The surface we are looking at belongs to a DUF1330 domain-containing protein from Gammaproteobacteria. The patch our antibody covers is almost entirely helical, with leucines, alanines and prolines interspersed with glutamines and the occasional charged residue. Every structure and outcome here is a model's prediction, and none comes from an experiment.

Here is the target: MTLLPVFLHIESSPNLQESQAFQQYIGLAPQLMQQYGGVPIASYDVEEALDGGRSPKAFVVVSFPDREAIYAFFNDPAYQAIIPLRDKAFAHLRFFITSERI

And here is the starting antibody Fv: VH: EVQLVQSGAEVKKPGSSVKVSCKASGGNFSRHLISWVRQAPGQGLEWMGVILPIFGFTNYAQKFQGRVTITADESTSTAYMELSSLRSEDTAVYYCARVEPNDWSLAYWGQGTLVTVSS VL: NFMLTQPHSVSESPGKTVTISCTRSSGSIRNSPVQWYQQRPGSAPTTVIYENNKRPSGVPDRFSGSIDSSSNSASLTISGLKTEDEADYYCQSFDYDLFTFVFGGGTKLTVL

Predicted starting complex, target first:
Amino acid sequence: MTLLPVFLHIESSPNLQESQAFQQYIGLAPQLMQQYGGVPIASYDVEEALDGGRSPKAFVVVSFPDREAIYAFFNDPAYQAIIPLRDKAFAHLRFFITSERI
Amino acid sequence: EVQLVQSGAEVKKPGSSVKVSCKASGGNFSRHLISWVRQAPGQGLEWMGVILPIFGFTNYAQKFQGRVTITADESTSTAYMELSSLRSEDTAVYYCARVEPNDWSLAYWGQGTLVTVSS
Amino acid sequence: NFMLTQPHSVSESPGKTVTISCTRSSGSIRNSPVQWYQQRPGSAPTTVIYENNKRPSGVPDRFSGSIDSSSNSASLTISGLKTEDEADYYCQSFDYDLFTFVFGGGTKLTVL
Repeated sequence: MTLLPVFLHIESSPNLQESQAFQQYIGLAPQLMQQYGGVPIASYDVEEALDGGRSPKAFVVVSFPDREAIYAFFNDPAYQAIIPLRDKAFAHLRFFITSERI
Repeated sequence: EVQLVQSGAEVKKPGSSVKVSCKASGGNFSRHLISWVRQAPGQGLEWMGVILPIFGFTNYAQKFQGRVTITADESTSTAYMELSSLRSEDTAVYYCARVEPNDWSLAYWGQGTLVTVSS
Repeated sequence: NFMLTQPHSVSESPGKTVTISCTRSSGSIRNSPVQWYQQRPGSAPTTVIYENNKRPSGVPDRFSGSIDSSSNSASLTISGLKTEDEADYYCQSFDYDLFTFVFGGGTKLTVL
């Protein structure tokens, strides 16, 4: 049986004034993603916003086995406990569940 | 049902250390923050520090930095608070409490452990 | 970082209403949920209000909580006071910048 992969797309801009919170968060959150089968597959620095709008600093794509694994990650009490670190660490942060277009 | 049961009262001499235990039951011990709070006789509640057991993540109140060590044993669902270089003003009841991460409340409290520091 | 300031004591007669204030020194009171704990002598604290205005199961509806942005404070209101309400009351909030738990100094409620 072949299942289609599911992805977590992350738009982010670090808050450079909060480098300690950033280092703490990036040291913890990927470990927890890995417990749910999250594997980073792409990471991009944003060099320019062509439309002149607001621009994140980075895009990251994390592969997960299914959307239930993504939900379980975000609902884990351990992840919820580090949300204050996350919210301090990033000036901009958005998460999207995506799938390959067939 | 989350329950927190602490170790018994202790009498200590100045300059020594104390280690208070907090055994959790009825829940996801490793995945929840455990705070430590003390209360000197006739005084208010004073937050000491917190641990997230799954990662060993700790954060301490500045007043206790360098004297307090909070640890956890996931296999026994037990958190520990060790306070060193004890002084008479460290005489207090020491509480552990489990934190609810969505509102940062201390929803479940241990019964308290009286630590008396006397010569 | 911020402090939470409470009156040292309040008193009122049975059947009346009392309000205990909890004033935040810096940053908005709305930045973090406020909890209220009741503590009787010799006992651990118990929650009477969480998330500013919610009651745990088993807490009478005569206990209520509110927040006020103009005074940058939270309030615990106890109506229909009973002698069993005589206790110490603490407010608590979370400091997101320091990752610390902040308690008010506590208020002794006397029911005369």

Residues are numbered sequentially along each chain, not by an antibody scheme. The heavy-chain loops meet two stretches of the target, L28 to Q35 and D76 to L85, while light-chain CDR-L3 reaches target P84, L85 and K88. Each design is built on the best design so far and compared with it.

We begin with heavy-chain H32Y, in CDR-H1, where the histidine rests against target P77. This design outperforms the start in silico, and we keep the mutation. The tyrosine lies against the same proline. Its larger ring may cover that proline better, though the contacts themselves show no difference.

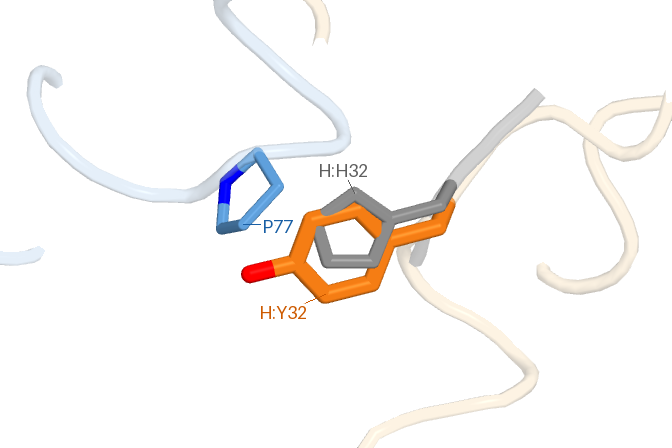
Heavy-chain H32Y is shown beside target P77, with the old side chain in gray, the new one in orange and the target in blue. Here and below, any dashes link polar atoms that lie close in one sampled model; some don't hold up in repeat predictions, and the text doesn't count them.

Next come two mutations together, heavy-chain W104F in CDR-H3 and light-chain Y96K in CDR-L3. The tryptophan touches target A81 and P84, and the tyrosine also touches P84. Computed binding goes up, so both are carried forward. The phenylalanine keeps the tryptophan's partners, while the lysine only grazes P84. Perhaps this spot is less crowded with smaller or more flexible groups, but we cannot say which mutation deserves the credit.

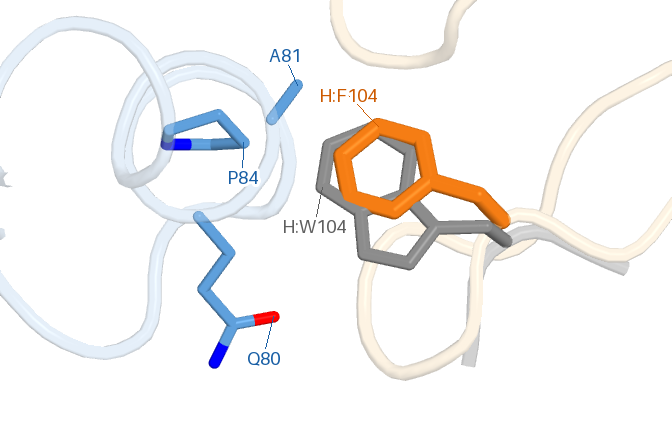
Heavy-chain W104F is shown with target Q80, A81 and P84.

Now take heavy-chain L33S, which replaces a CDR-H1 leucine lying against target A81. It is predicted to be severely damaging. The serine hardly reaches the alanine, the antibody shifts on the target, and light-chain F99 loses its contact with target L85. An alanine offers only a methyl group, so the binder probably has to supply the nonpolar bulk that fills the space around it.

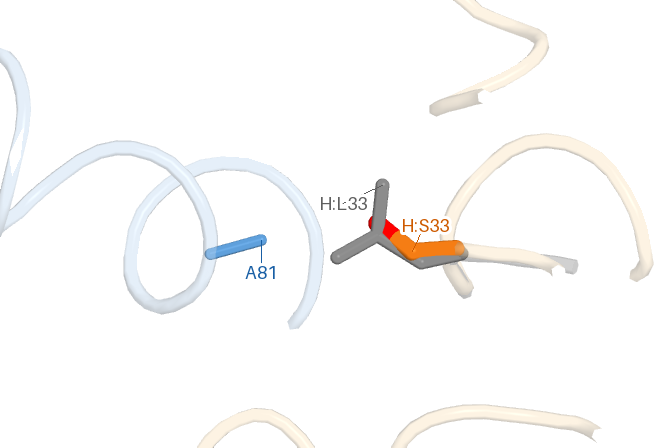
Heavy-chain L33S appears next to target A81.

In the same loop we have heavy-chain R31N. The arginine lies against target D76 and forms a salt bridge with it, hydrogen-bonds to target Q35, and shares a backbone-to-backbone hydrogen bond with target A78. The design underperforms the best design so far in silico by a wide margin. It cannot be placed reliably on the target, so we have no new contacts to read. Asparagine is short and neutral, and presumably cannot replace either the charge or the reach.

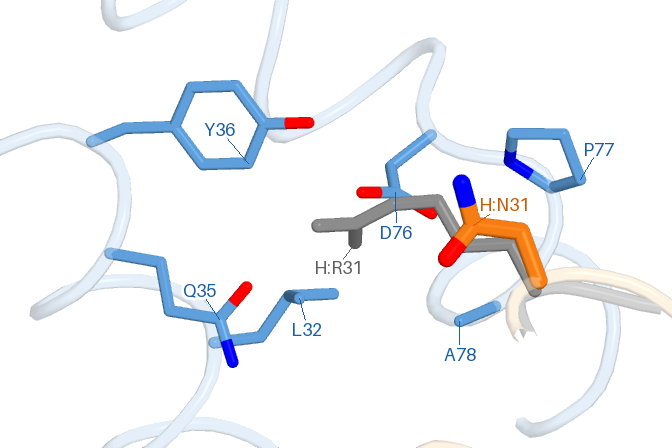
Heavy-chain R31N is laid onto the earlier design's pose, among target L32, Q35, Y36, D76, P77 and A78.

Over in CDR-H2, heavy-chain I54Q changes an isoleucine that only brushes target L32, Q35 and A78. Computed binding goes down. The glutamine does gain a hydrogen bond to target Q35, but polar groups must give up water to pair, and this bond may not repay that cost.

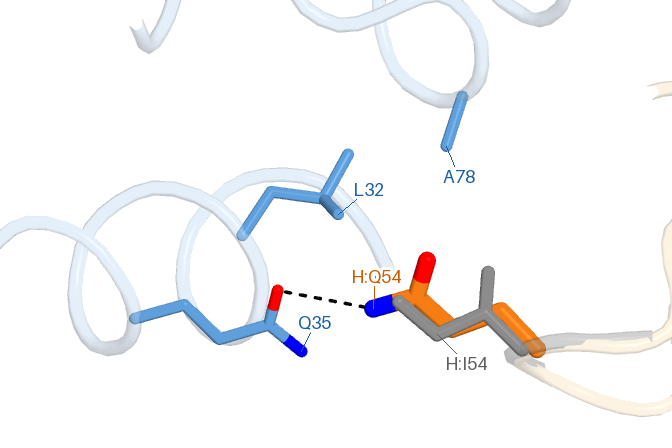
Heavy-chain I54Q is drawn with target L32, Q35 and A78.

With heavy-chain R31S we return to the arginine that engages target Q35, D76 and A78. This mutation is predicted to be highly damaging, and no trustworthy pose emerges. Serine, like asparagine, could in principle keep the backbone hydrogen bond, which suggests that what matters is the long, charged side chain.

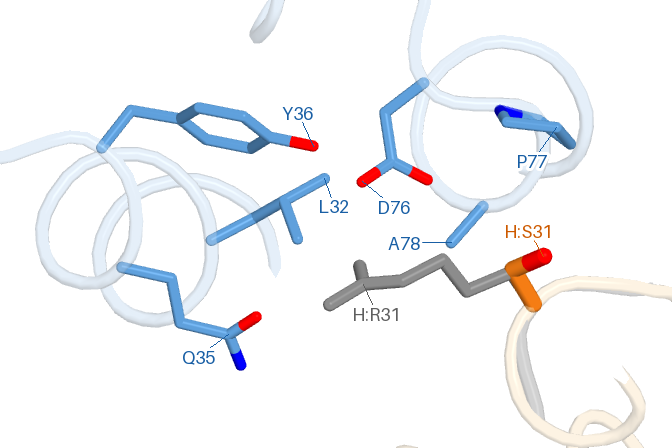
Heavy-chain R31S is superimposed on the earlier design's pose, with target L32, Q35, Y36, D76, P77 and A78.

What about heavy-chain Y32F, which takes the hydroxyl off the tyrosine resting on target P77? It is predicted to be tolerated, with essentially no change, and the tyrosine stays. Phenylalanine makes the same contact, so the ring seems to do the work. That fits the general tendency of aromatic faces to sit well against proline.

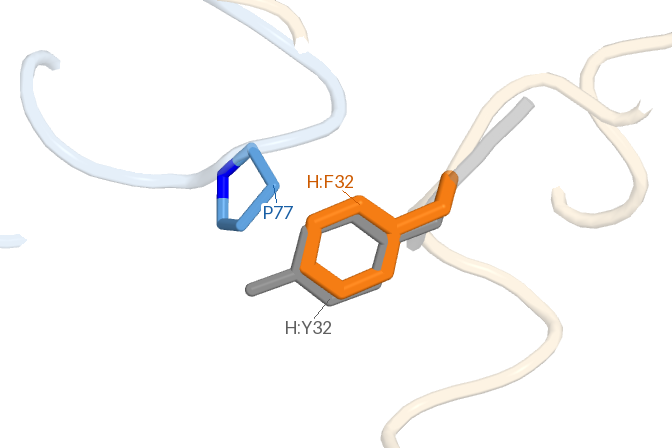
Heavy-chain Y32F is seen beside target P77.

Heavy-chain F55L alters a CDR-H2 phenylalanine that lies across target L28, Q31 and L32. The mutation is predicted to be advantageous and joins the best design so far. Leucine keeps those partners and adds target I82, while nearby heavy-chain F57 now reaches target L28. A branched aliphatic side chain may settle between these helical residues more easily than a flat ring, letting its neighbour move in too.

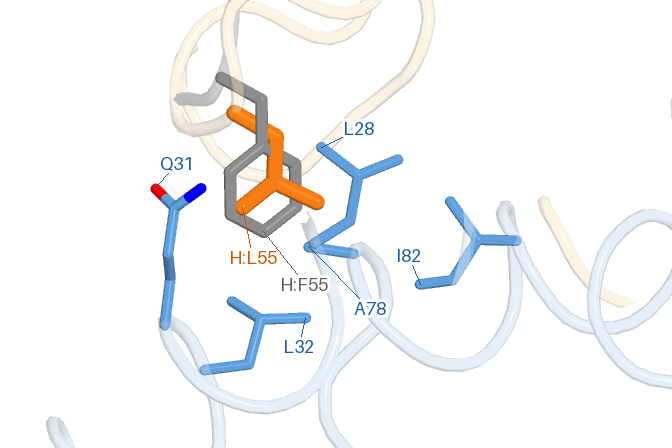
Heavy-chain F55L is shown among target L28, Q31, L32, A78 and I82.

That neighbour changes in heavy-chain F57D, where the phenylalanine now spans target L28 and L85. Computed binding goes down sharply. The aspartate keeps only a faint contact with L28. Elsewhere, heavy-chain L55 loses target I82, and light-chain F99 loses target P84. A short, charged group is probably a poor partner for these leucines, and the disturbance appears to spread across the interface.

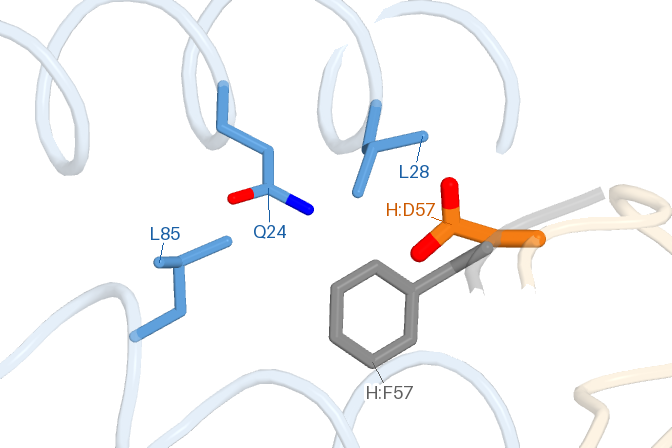
Heavy-chain F57D appears with target Q24, L28 and L85.

Staying in CDR-H2, heavy-chain L52T replaces a leucine that sits on target A78. In silico, this design badly underperforms the best design so far, and its position on the target is uncertain. Threonine is shorter, more polar and branched close to the backbone, and any of these could spoil a close fit over the alanine.

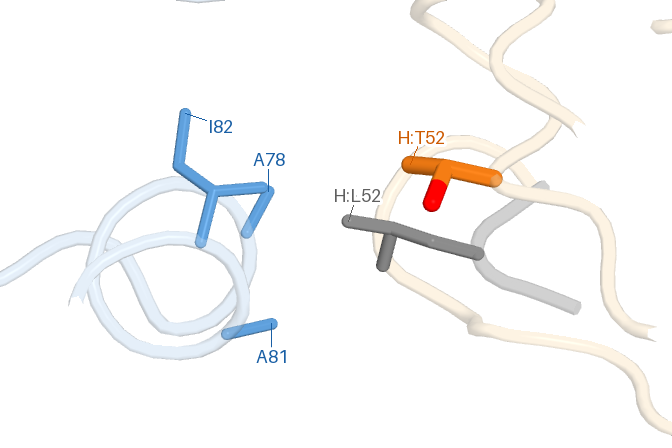
Heavy-chain L52T is drawn with target A78, A81 and I82.

Now we pair heavy-chain L52F with heavy-chain F57L, changing both the leucine on target A78 and the ring on target L28 and L85. The combination is predicted to be very damaging, and it yields no dependable pose. Both positions remain hydrophobic, so shape probably matters as well, although we cannot assign the loss to either mutation.

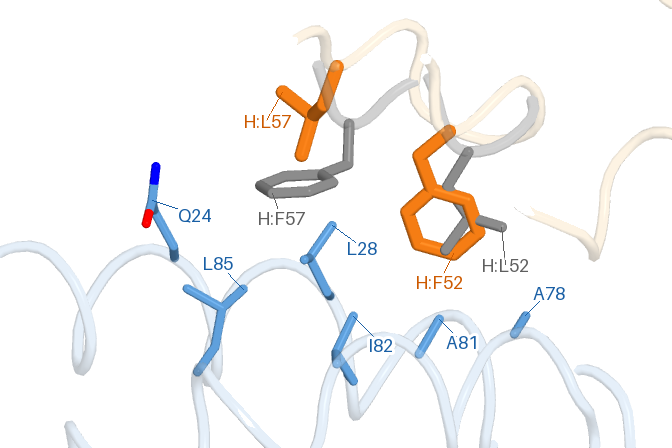
Heavy-chain L52F and F57L are shown with target Q24, L28, A78, A81, I82 and L85.

Another pair is heavy-chain L52V with heavy-chain P101S. The leucine touches target A78, and the proline, in CDR-H3, touches target P77, Q80 and A81. Computed binding goes down a long way. Yet both new residues keep those partners, and the serine adds a hydrogen bond to the backbone of target P77, so the contacts do not explain the result. A looser fit from valine or a floppier loop without proline is possible, but this design cannot separate them.

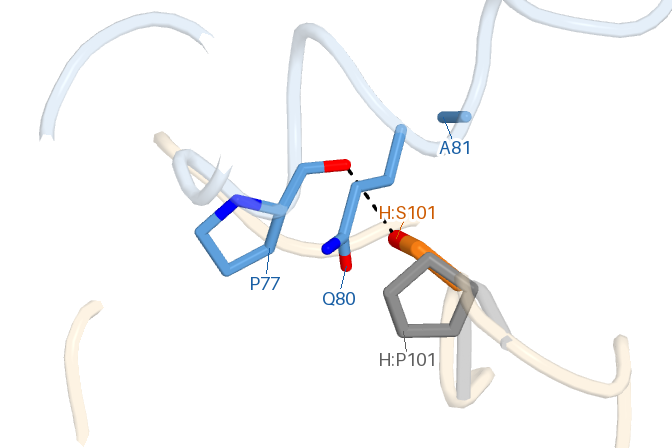
Heavy-chain P101S is seen with target P77, Q80 and A81.

Further along CDR-H3, heavy-chain F104L replaces the ring that covers target A81 and P84. The design underperforms the best design so far in silico. Leucine loses A81 and only skims P84. Since tryptophan and phenylalanine both reach these residues, a broad aromatic face seems to suit the spot.

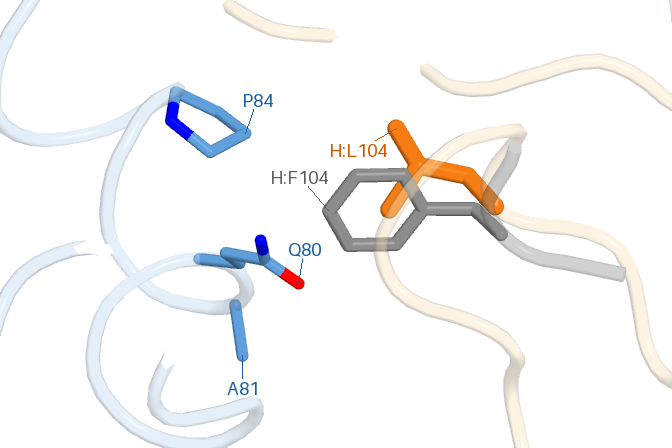
Heavy-chain F104L appears beside target Q80, A81 and P84.

Heavy-chain L33I swaps the leucine on target A81 for its isomer. Computed binding goes down steeply, and the model settles on no reliable pose. Isoleucine has the same size and similar hydrophobicity, but branches nearer the backbone. Taken with the serine result, this suggests that the position depends on leucine's shape as well as its bulk.

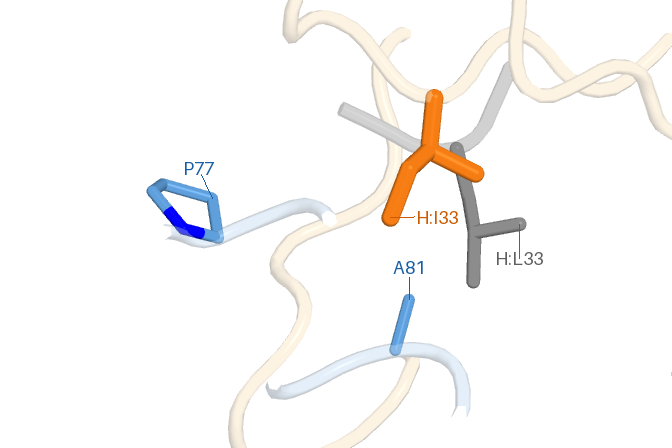
Heavy-chain L33I is drawn with target P77 and A81.

Consider heavy-chain R31K together with heavy-chain L52F. The arginine engages target Q35, D76 and the backbone of A78, and the leucine rests on that same alanine. The pair is predicted to be strongly damaging. Lysine keeps the Q35 hydrogen bond and the D76 salt bridge and touches target P77 and A78, but the backbone hydrogen bond is gone. The phenylalanine spreads over target L28, A78, A81 and I82. Heavy-chain I54 gains target L28, while heavy-chain L55 loses target Q31, L32 and I82. The larger ring may be displacing L55, though the lysine could also be responsible.

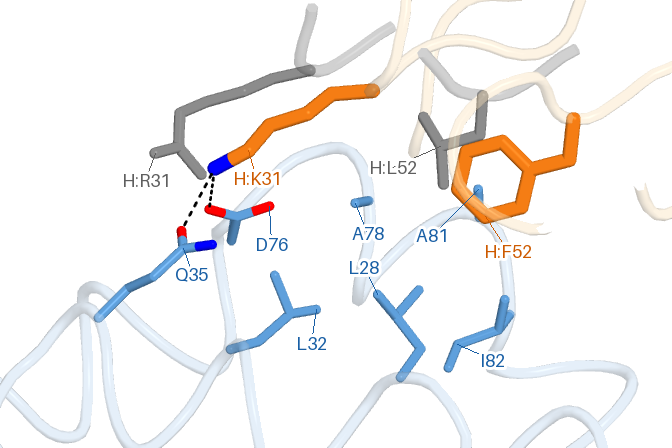
Heavy-chain R31K and L52F are shown among target L28, L32, Q35, D76, A78, A81 and I82.

The best design of the series therefore carries heavy-chain H32Y, F55L and W104F, with light-chain Y96K. It far outperforms the start in silico, and its interface is predicted with confidence.

Here is its sequence: VH: EVQLVQSGAEVKKPGSSVKVSCKASGGNFSRYLISWVRQAPGQGLEWMGVILPILGFTNYAQKFQGRVTITADESTSTAYMELSSLRSEDTAVYYCARVEPNDFSLAYWGQGTLVTVSS VL: NFMLTQPHSVSESPGKTVTISCTRSSGSIRNSPVQWYQQRPGSAPTTVIYENNKRPSGVPDRFSGSIDSSSNSASLTISGLKTEDEADYYCQSFDKDLFTFVFGGGTKLTVL

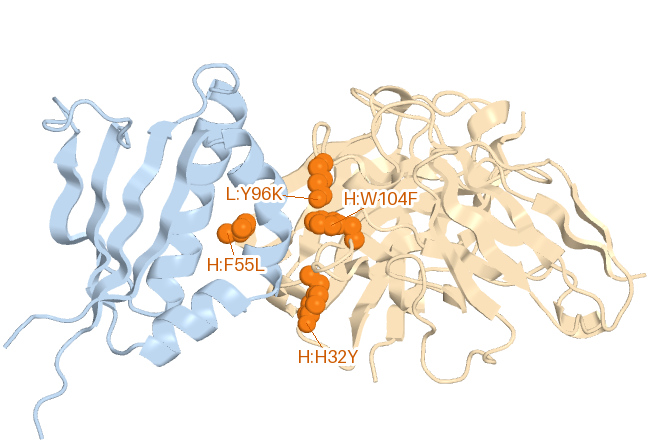
The whole final complex is shown with the target in pale blue, the binder in pale orange and the side chains that differ from the start as orange spheres.

So what does this target want from a binder? At the polar spot formed by target Q35 and D76, the predictions favor the long, positive side chain of heavy-chain R31. Over target A81 and A78, they favor leucines at heavy-chain positions 33 and 52. Against target L28, L32, I82 and L85, they favor leucine at heavy-chain 55 beside phenylalanine at 57. The target's prolines are best served by aromatic rings: tyrosine or phenylalanine at heavy-chain 32 for P77, and phenylalanine at heavy-chain 104 for P84. Heavy-chain P101 and light-chain F94, D97 and F99 complete the modelled interface, though none is varied on its own.

The predictions argue against short, neutral residues at heavy-chain 31, and against polar or charged replacements at heavy-chain 33, 52, 54 and 57. They also caution against trusting a swap because it looks conservative or adds a hydrogen bond. On this surface, they favor nonpolar side chains of closely matched shape, with an arginine alongside.